# A nanobody against a Trichoplax CARD domain-containing protein

The target is a CARD domain-containing protein from Trichoplax, and the sequence used here may be just one domain of it.

Target sequence: MVLSKYITDIIDKEYPQILSDVPLVDIVFDLRSIGLISDDEVDKLKDGCQSNKERIFHFIKILKSRSDDNYFQFCCILKDSQVTHIQDLGRKLEIEANASRNERDNLTSRNQATSSRTKASKSNI

The binder is a 114-residue nanobody (VHH).

Starting design: QVQLVETGGGLVQPGGSLRLSCTASGFTISGRIATWYRQAPGKQRELVAVIMGNSNSTNYTDSVRGRFTISRDNTKNMVYLQMNSLKPEDTAVYYCNVGSIRSWGQGTQVTVSS

Residues are numbered sequentially along each chain, without an antibody numbering scheme. The site is mostly helical. One stretch of the target contributes D26, F29, D30, R32, S33, I34, D39, V42 and D43, and another contributes Q73, C76, I77 and D80. Target G35, S81 and Q82 lie in adjoining loops.

All complexes here are computed models, and the binding outcomes are predictions drawn from them, not measurements. Each mutant is made from the working design, the best one so far, and compared with it.

## The patch around target I77

The first mutant combines I33→K in the binder's CDR1 with M52→I in CDR2. Binder I33 rests against target D30 and I77, while binder M52 lies across target C76, I77 and D80. The pair comes out far behind in the prediction, and the model cannot place it reliably. A charge beside a nonpolar patch could be responsible, as could a shorter, branched replacement for methionine, but this mutant cannot separate the two.

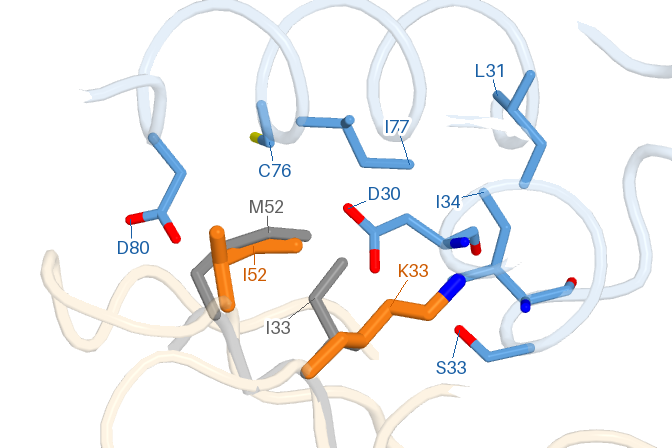
Binder I33→K and M52→I, laid onto the earlier pose near target D30, I77 and D80, with old side chains gray, new ones orange and target residues blue. Dashes in these pictures mark polar contacts in a single prediction; the discussion ignores those that don't recur across predictions.

I33→G removes the binder side chain that meets target D30 and I77. The prediction puts it far behind, again with no dependable binding geometry. Glycine probably leaves that surface uncovered and may also loosen CDR1.

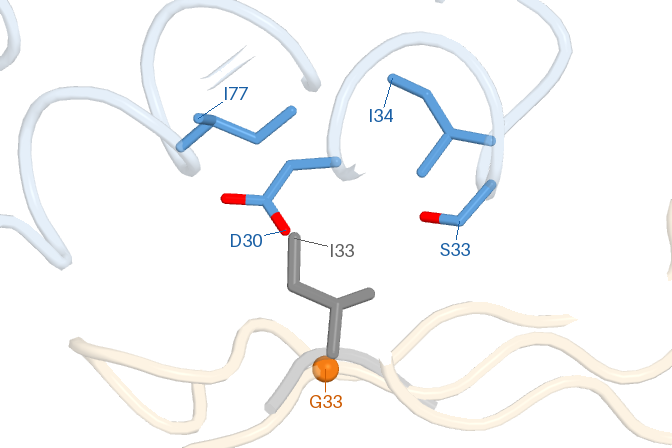
Binder I33→G, laid onto the earlier pose beside target D30, S33, I34 and I77.

M52→K changes the binder residue spanning target C76, I77 and D80. This mutant also falls far behind in the prediction and has no trustworthy pose. Lysine resembles methionine in length, but even with an aspartate nearby, its charged tip is probably costly to bury against cysteine and isoleucine.

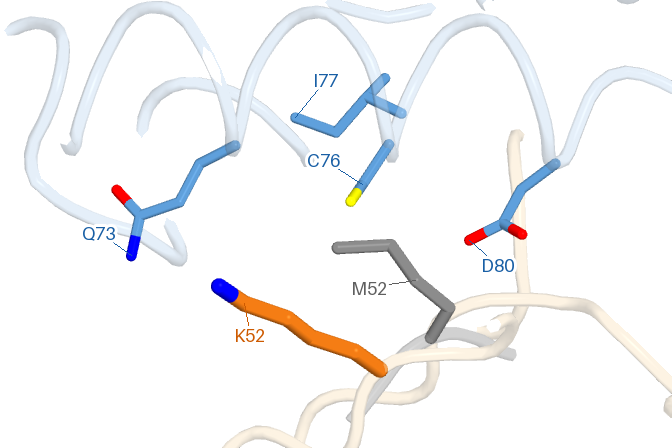
Binder M52→K with target Q73, C76, I77 and D80.

## CDR3 beside target F29

G99→L adds a side chain where the binder's CDR3 only grazes target F29 and S33. It comes out far behind in the prediction, with its placement uncertain. There may be no room for leucine, or the loop may need a backbone shape that glycine adopts most easily.

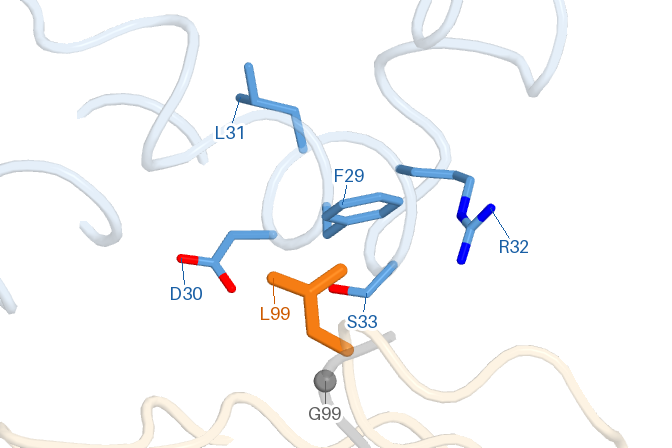
Binder G99→L, laid onto the earlier pose near target F29, D30, R32 and S33.

Next door, S100→Y replaces a binder serine that touches target F29 and makes a backbone hydrogen bond with target R32. The mutant comes out ahead in the prediction and becomes the working design. The tyrosine lies against target F29 and R32 and hydrogen-bonds to R32 and D39. Binder R102 gives up its salt bridge with D39, but also leaves the like-charged R32. The larger aromatic surface and the relief of that repulsion may both help.

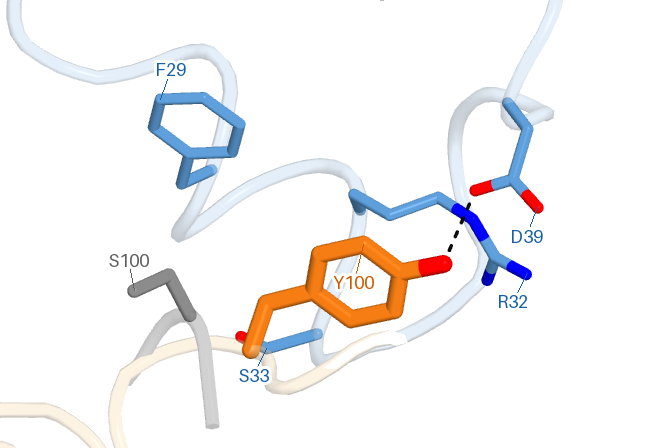
Binder S100→Y with target F29, R32, S33 and D39.

## CDR2 around target D80

N54→S shortens a binder residue that fits against target D80 and Q82 and hydrogen-bonds to both, with backbone atoms taking part at D80. In the prediction it lands far behind, and no convincing pose emerges. Serine is probably too short to maintain this polar network.

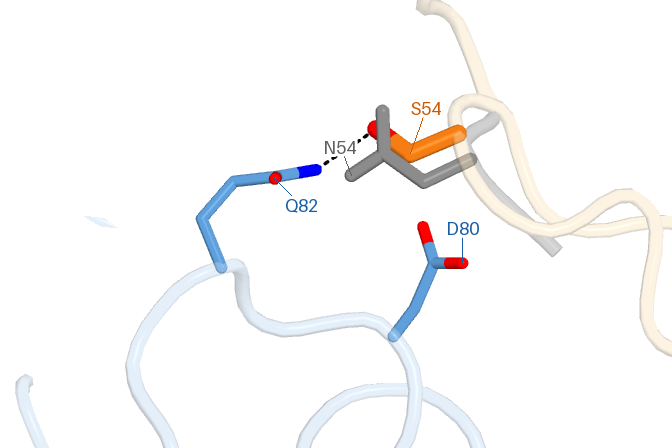
Binder N54→S with target D80 and Q82.

The following mutant pairs N54→S, at the same contact with target D80 and Q82, with R102→K in CDR3. In the working design, binder R102 forms a salt bridge with target D43. Together the mutations come out far behind in the prediction. Binder S54 keeps only a backbone hydrogen bond to D80, and K102 just brushes target D39. Since N54→S is so costly alone, the result says little about the lysine.

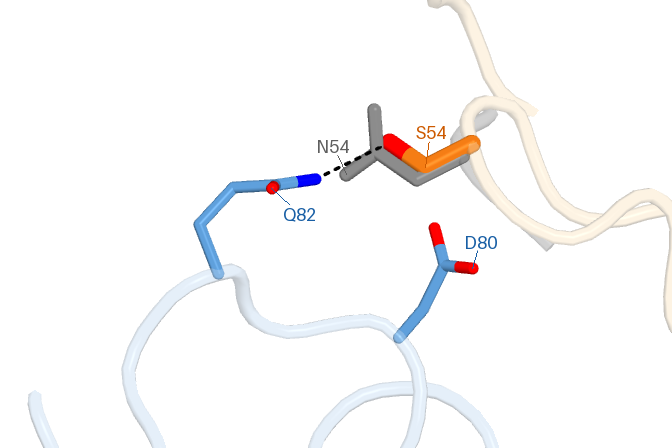
The binder's N54→S mutation with target D80 and Q82.

N56→T alters a CDR2 residue of the binder that has only a glancing contact with target D80. The predicted result is far behind, with no reliable placement. The contacts do not explain this, though a β-branched residue might disturb the CDR2 turn.

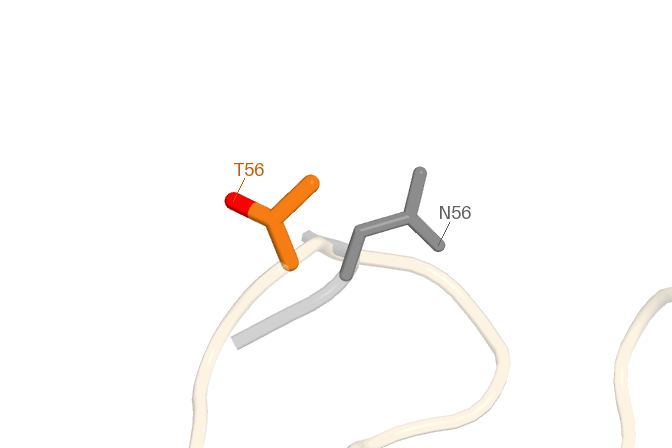
Binder N56→T, with no target residue close enough to be drawn.

## The surface between target D30 and D80

I33→R puts a long, basic side chain where the binder's isoleucine now contacts target D30. The mutant trails far behind in the prediction, and the model finds no settled complex. Although an aspartate is close, this position probably needs nonpolar bulk more than an opposing charge.

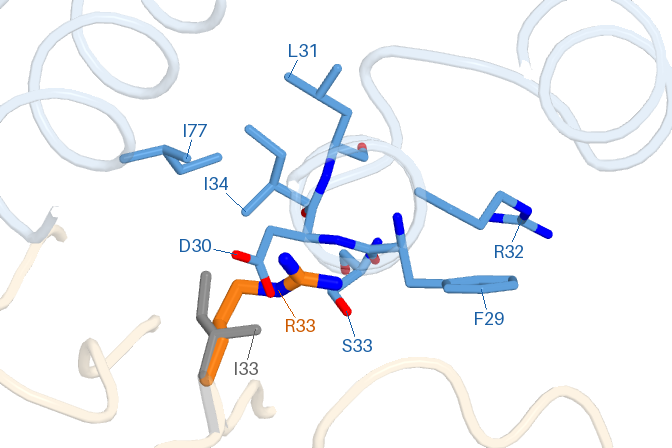
Binder I33→R, laid onto the earlier pose near target D30, S33, I34 and I77.

I33→M is then combined with G53→K in CDR2. Binder I33 touches target D30, and binder G53 hydrogen-bonds through its backbone to target D80. This pair comes out ahead in the prediction, and both mutations enter the working design. M33 reaches target D30 and I77, while K53 keeps the backbone bond and also leans on D30, forming a salt bridge with it. The arrangement plausibly covers the nonpolar patch while meeting the acid from a better angle, but neither mutation is tested alone.

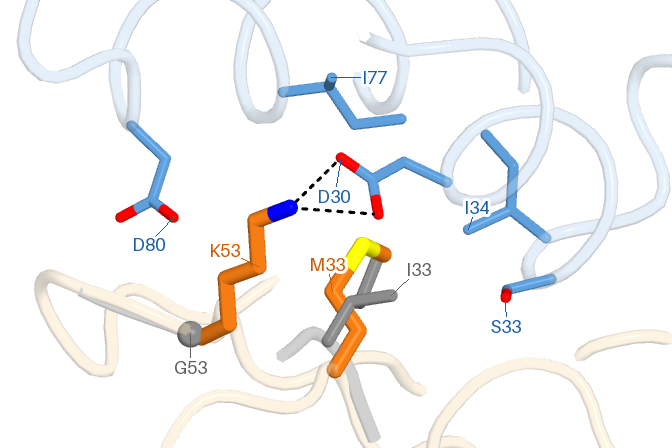
Binder I33→M and G53→K with target D30, S33, I34, I77 and D80.

Another double mutant joins M52→K with N54→Y. Binder M52 covers target C76, I77 and D80, and binder N54 hydrogen-bonds to D80 and touches Q82. The prediction leaves this combination far behind. K52 no longer contacts I77. Y54 keeps its own backbone bond to D80 but loses the bond to that residue's backbone, and binder Y37 loses its bond to the backbone of target G35. The earlier M52→K result suggests that lysine could account for the drop, so the tyrosine's effect is unknown.

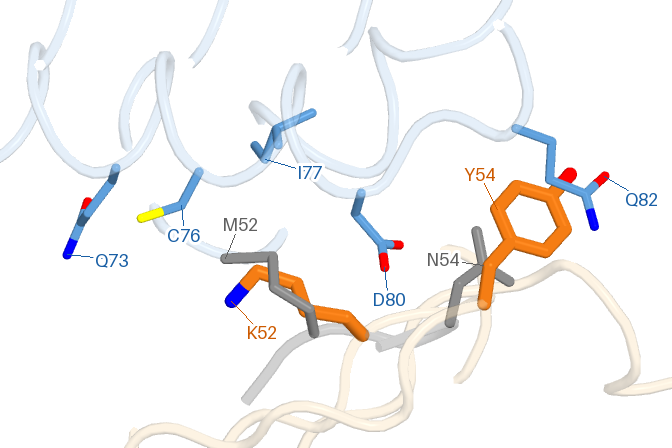
Binder M52→K and N54→Y with target Q73, C76, I77, D80 and Q82.

M52→A trims the binder's contact with target C76, I77 and D80 to a methyl group. It comes out far behind in the prediction. Alanine touches only D80, and the nanobody shifts. Binder M33 and L47 pick up contacts with target I34 and Q73, respectively, but binder Y37 and Y100 lose hydrogen bonds to target G35 and D39. Binder R102 also moves back toward target R32. The methionine thus seems to help seat the whole interface.

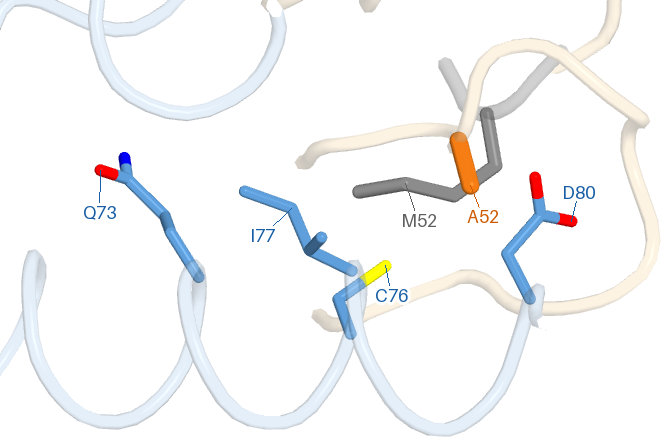
Binder M52→A with target Q73, C76, I77 and D80.

M52→N and Y100→F are tried together. Binder M52 sits on target C76, I77 and D80, while binder Y100 touches target F29, R32 and D39 and hydrogen-bonds to the latter two. Far behind in the prediction, the mutant has no credible pose. A short, polar residue at 52 is a likely cause, given the other substitutions there, and the value of the tyrosine hydroxyl remains untested on its own.

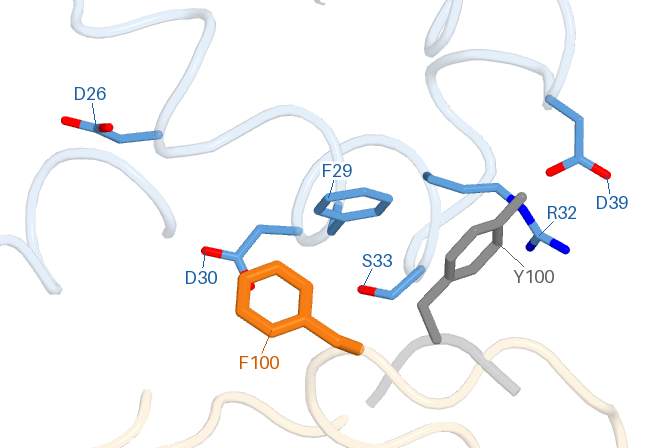
The binder's Y100→F mutation with target F29, R32, D39 and their neighbors.

## Around target S33 and along the rim

T35→S removes a methyl group from a binder CDR1 residue that presses against target S33. This mutant moves ahead in the prediction and is kept as the working design. Binder S35 hydrogen-bonds to the backbone of target S33, and binder M33 gains contact with that same serine. Meanwhile, binder Y100 loses its packing with target R32 and its bond to D39. The smaller side chain may let CDR1 settle closer to the helix, outweighing those losses.

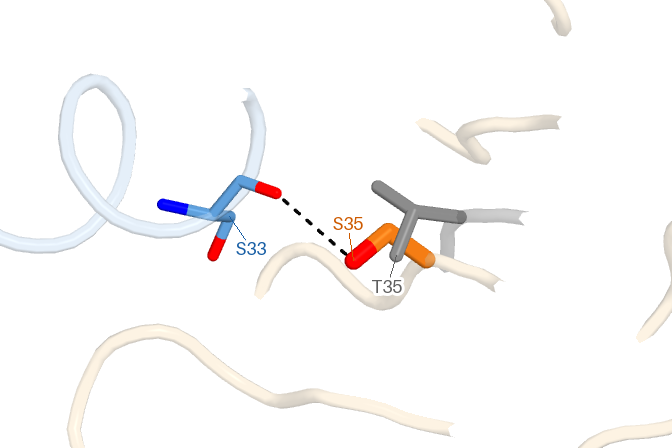
Binder T35→S with target S33.

Y100→L replaces the binder ring that now rests on target F29. It comes out behind in the prediction, though less severely than the earlier losses. Leucine touches target F29, R32 and S33, and binder Y37 and N59 gain contacts elsewhere. However, binder M33 and S35 lose their contacts with target S33, and binder K53 no longer packs against target D30. The aromatic ring may support a better overall fit, even though leucine reaches more neighbors.

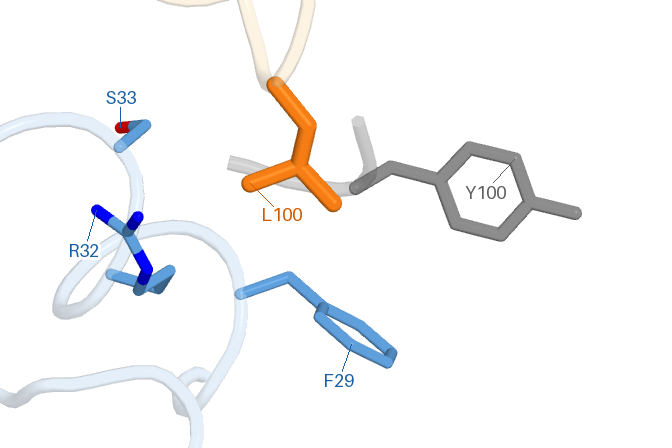
Binder Y100→L with target F29, R32 and S33.

N54→R lengthens the binder residue that hydrogen-bonds to target D80 and touches Q82. The prediction has it about level, so asparagine stays. Arginine keeps the backbone-mediated bonds with D80 and the contact with Q82. It gives up another bond to D80 but gains one to the backbone of target S81. Unlike serine, it seems to have the reach to rebuild a comparable network.

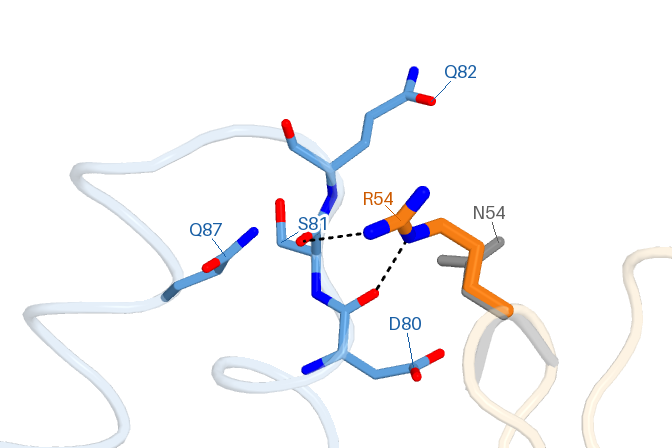
Binder N54→R with target D80, S81, Q82 and Q87.

N59→W places a large ring where the binder's CDR2 only skims target Q73 and C76. The mutant comes out neither clearly ahead nor behind in the prediction and is not carried forward. Tryptophan lies against target D69 and Q73, a polar rim that probably offers little reward for added hydrophobic surface.

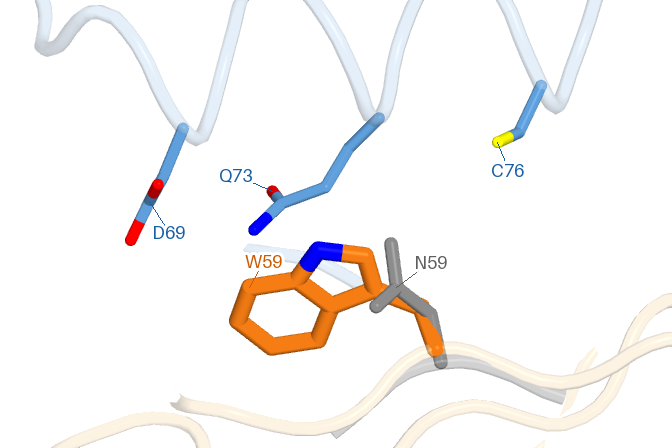
Binder N59→W with target D69, Q73 and C76.

G99→W changes the binder glycine whose backbone now hydrogen-bonds to target S33. The prediction places it far behind. Tryptophan contacts target F29, but the backbone bond is lost, and binder D62 comes close to the like-charged target D69. As with leucine, bulk here probably keeps CDR3 from approaching the helix closely.

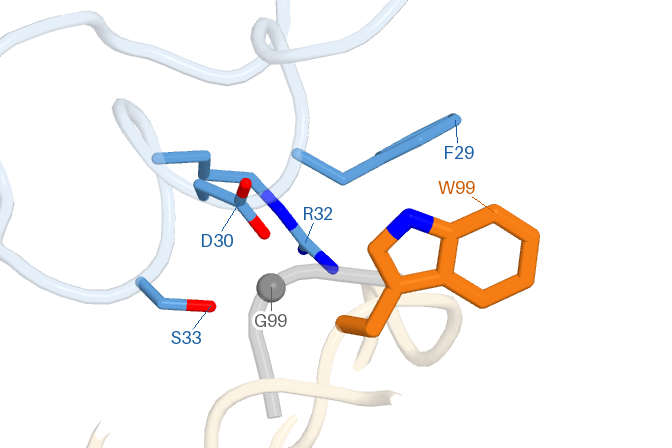
Binder G99→W with target F29, D30, R32 and S33.

## The resulting design

The best design overall carries I33→M, T35→S, G53→K and S100→Y. It comes out far ahead of the starting nanobody in the prediction, and its interface is modeled with confidence.

Final design: QVQLVETGGGLVQPGGSLRLSCTASGFTISGRMASWYRQAPGKQRELVAVIMKNSNSTNYTDSVRGRFTISRDNTKNMVYLQMNSLKPEDTAVYYCNVGYIRSWGQGTQVTVSS

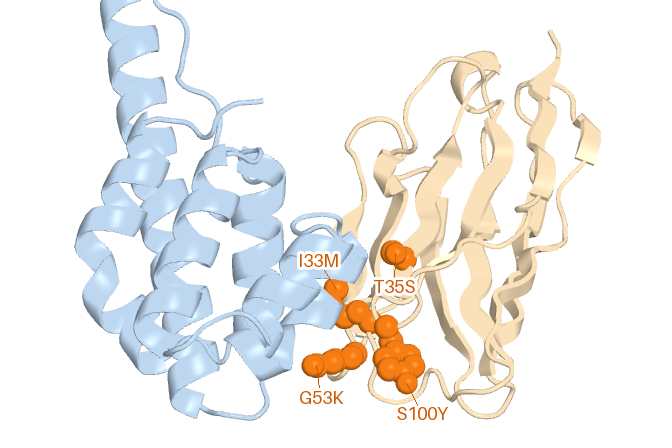
The whole final complex, with the target pale blue, the binder pale orange and the side chains that differ from the start shown as orange spheres.

## What this target wants from a binder

The predictions favor long, nonpolar side chains over the patch around target I77. Binder M52 spans target C76, I77 and D80, and binder M33 covers target D30, S33 and I77. Lysine or alanine at 52, and glycine or arginine at 33, are each heavily penalized. Target D30 can instead be met by a lysine at binder position 53, although its predicted benefit is seen only together with M33.

At target D80, the models favor a hydrogen-bond network from binder K53, N54 and S55, much of it made through the backbone. Position 54 appears to need a polar side chain with some reach: asparagine and arginine fare similarly, while serine falls far behind. Binder N56 is best retained despite its slight contact.

Near target S33, the predictions favor small residues, with binder S35 and G99 both hydrogen-bonding to it. Beside them, tyrosine at binder position 100 fares better against target F29 than serine or leucine. Framework residues, never varied here, complete the modeled interface: binder Y37 bonds to the backbone of target S33 and G35, and L47 joins CDR2's V50 against target I34. At the edge, binder R102 pairs with target D43.

Extra bulk brings no clear predicted gain at binder position 59 and a large predicted loss at 99. Above all, the predictions favor keeping charge off the I77 patch and leaving CDR1 and CDR3 room to lie close to target S33.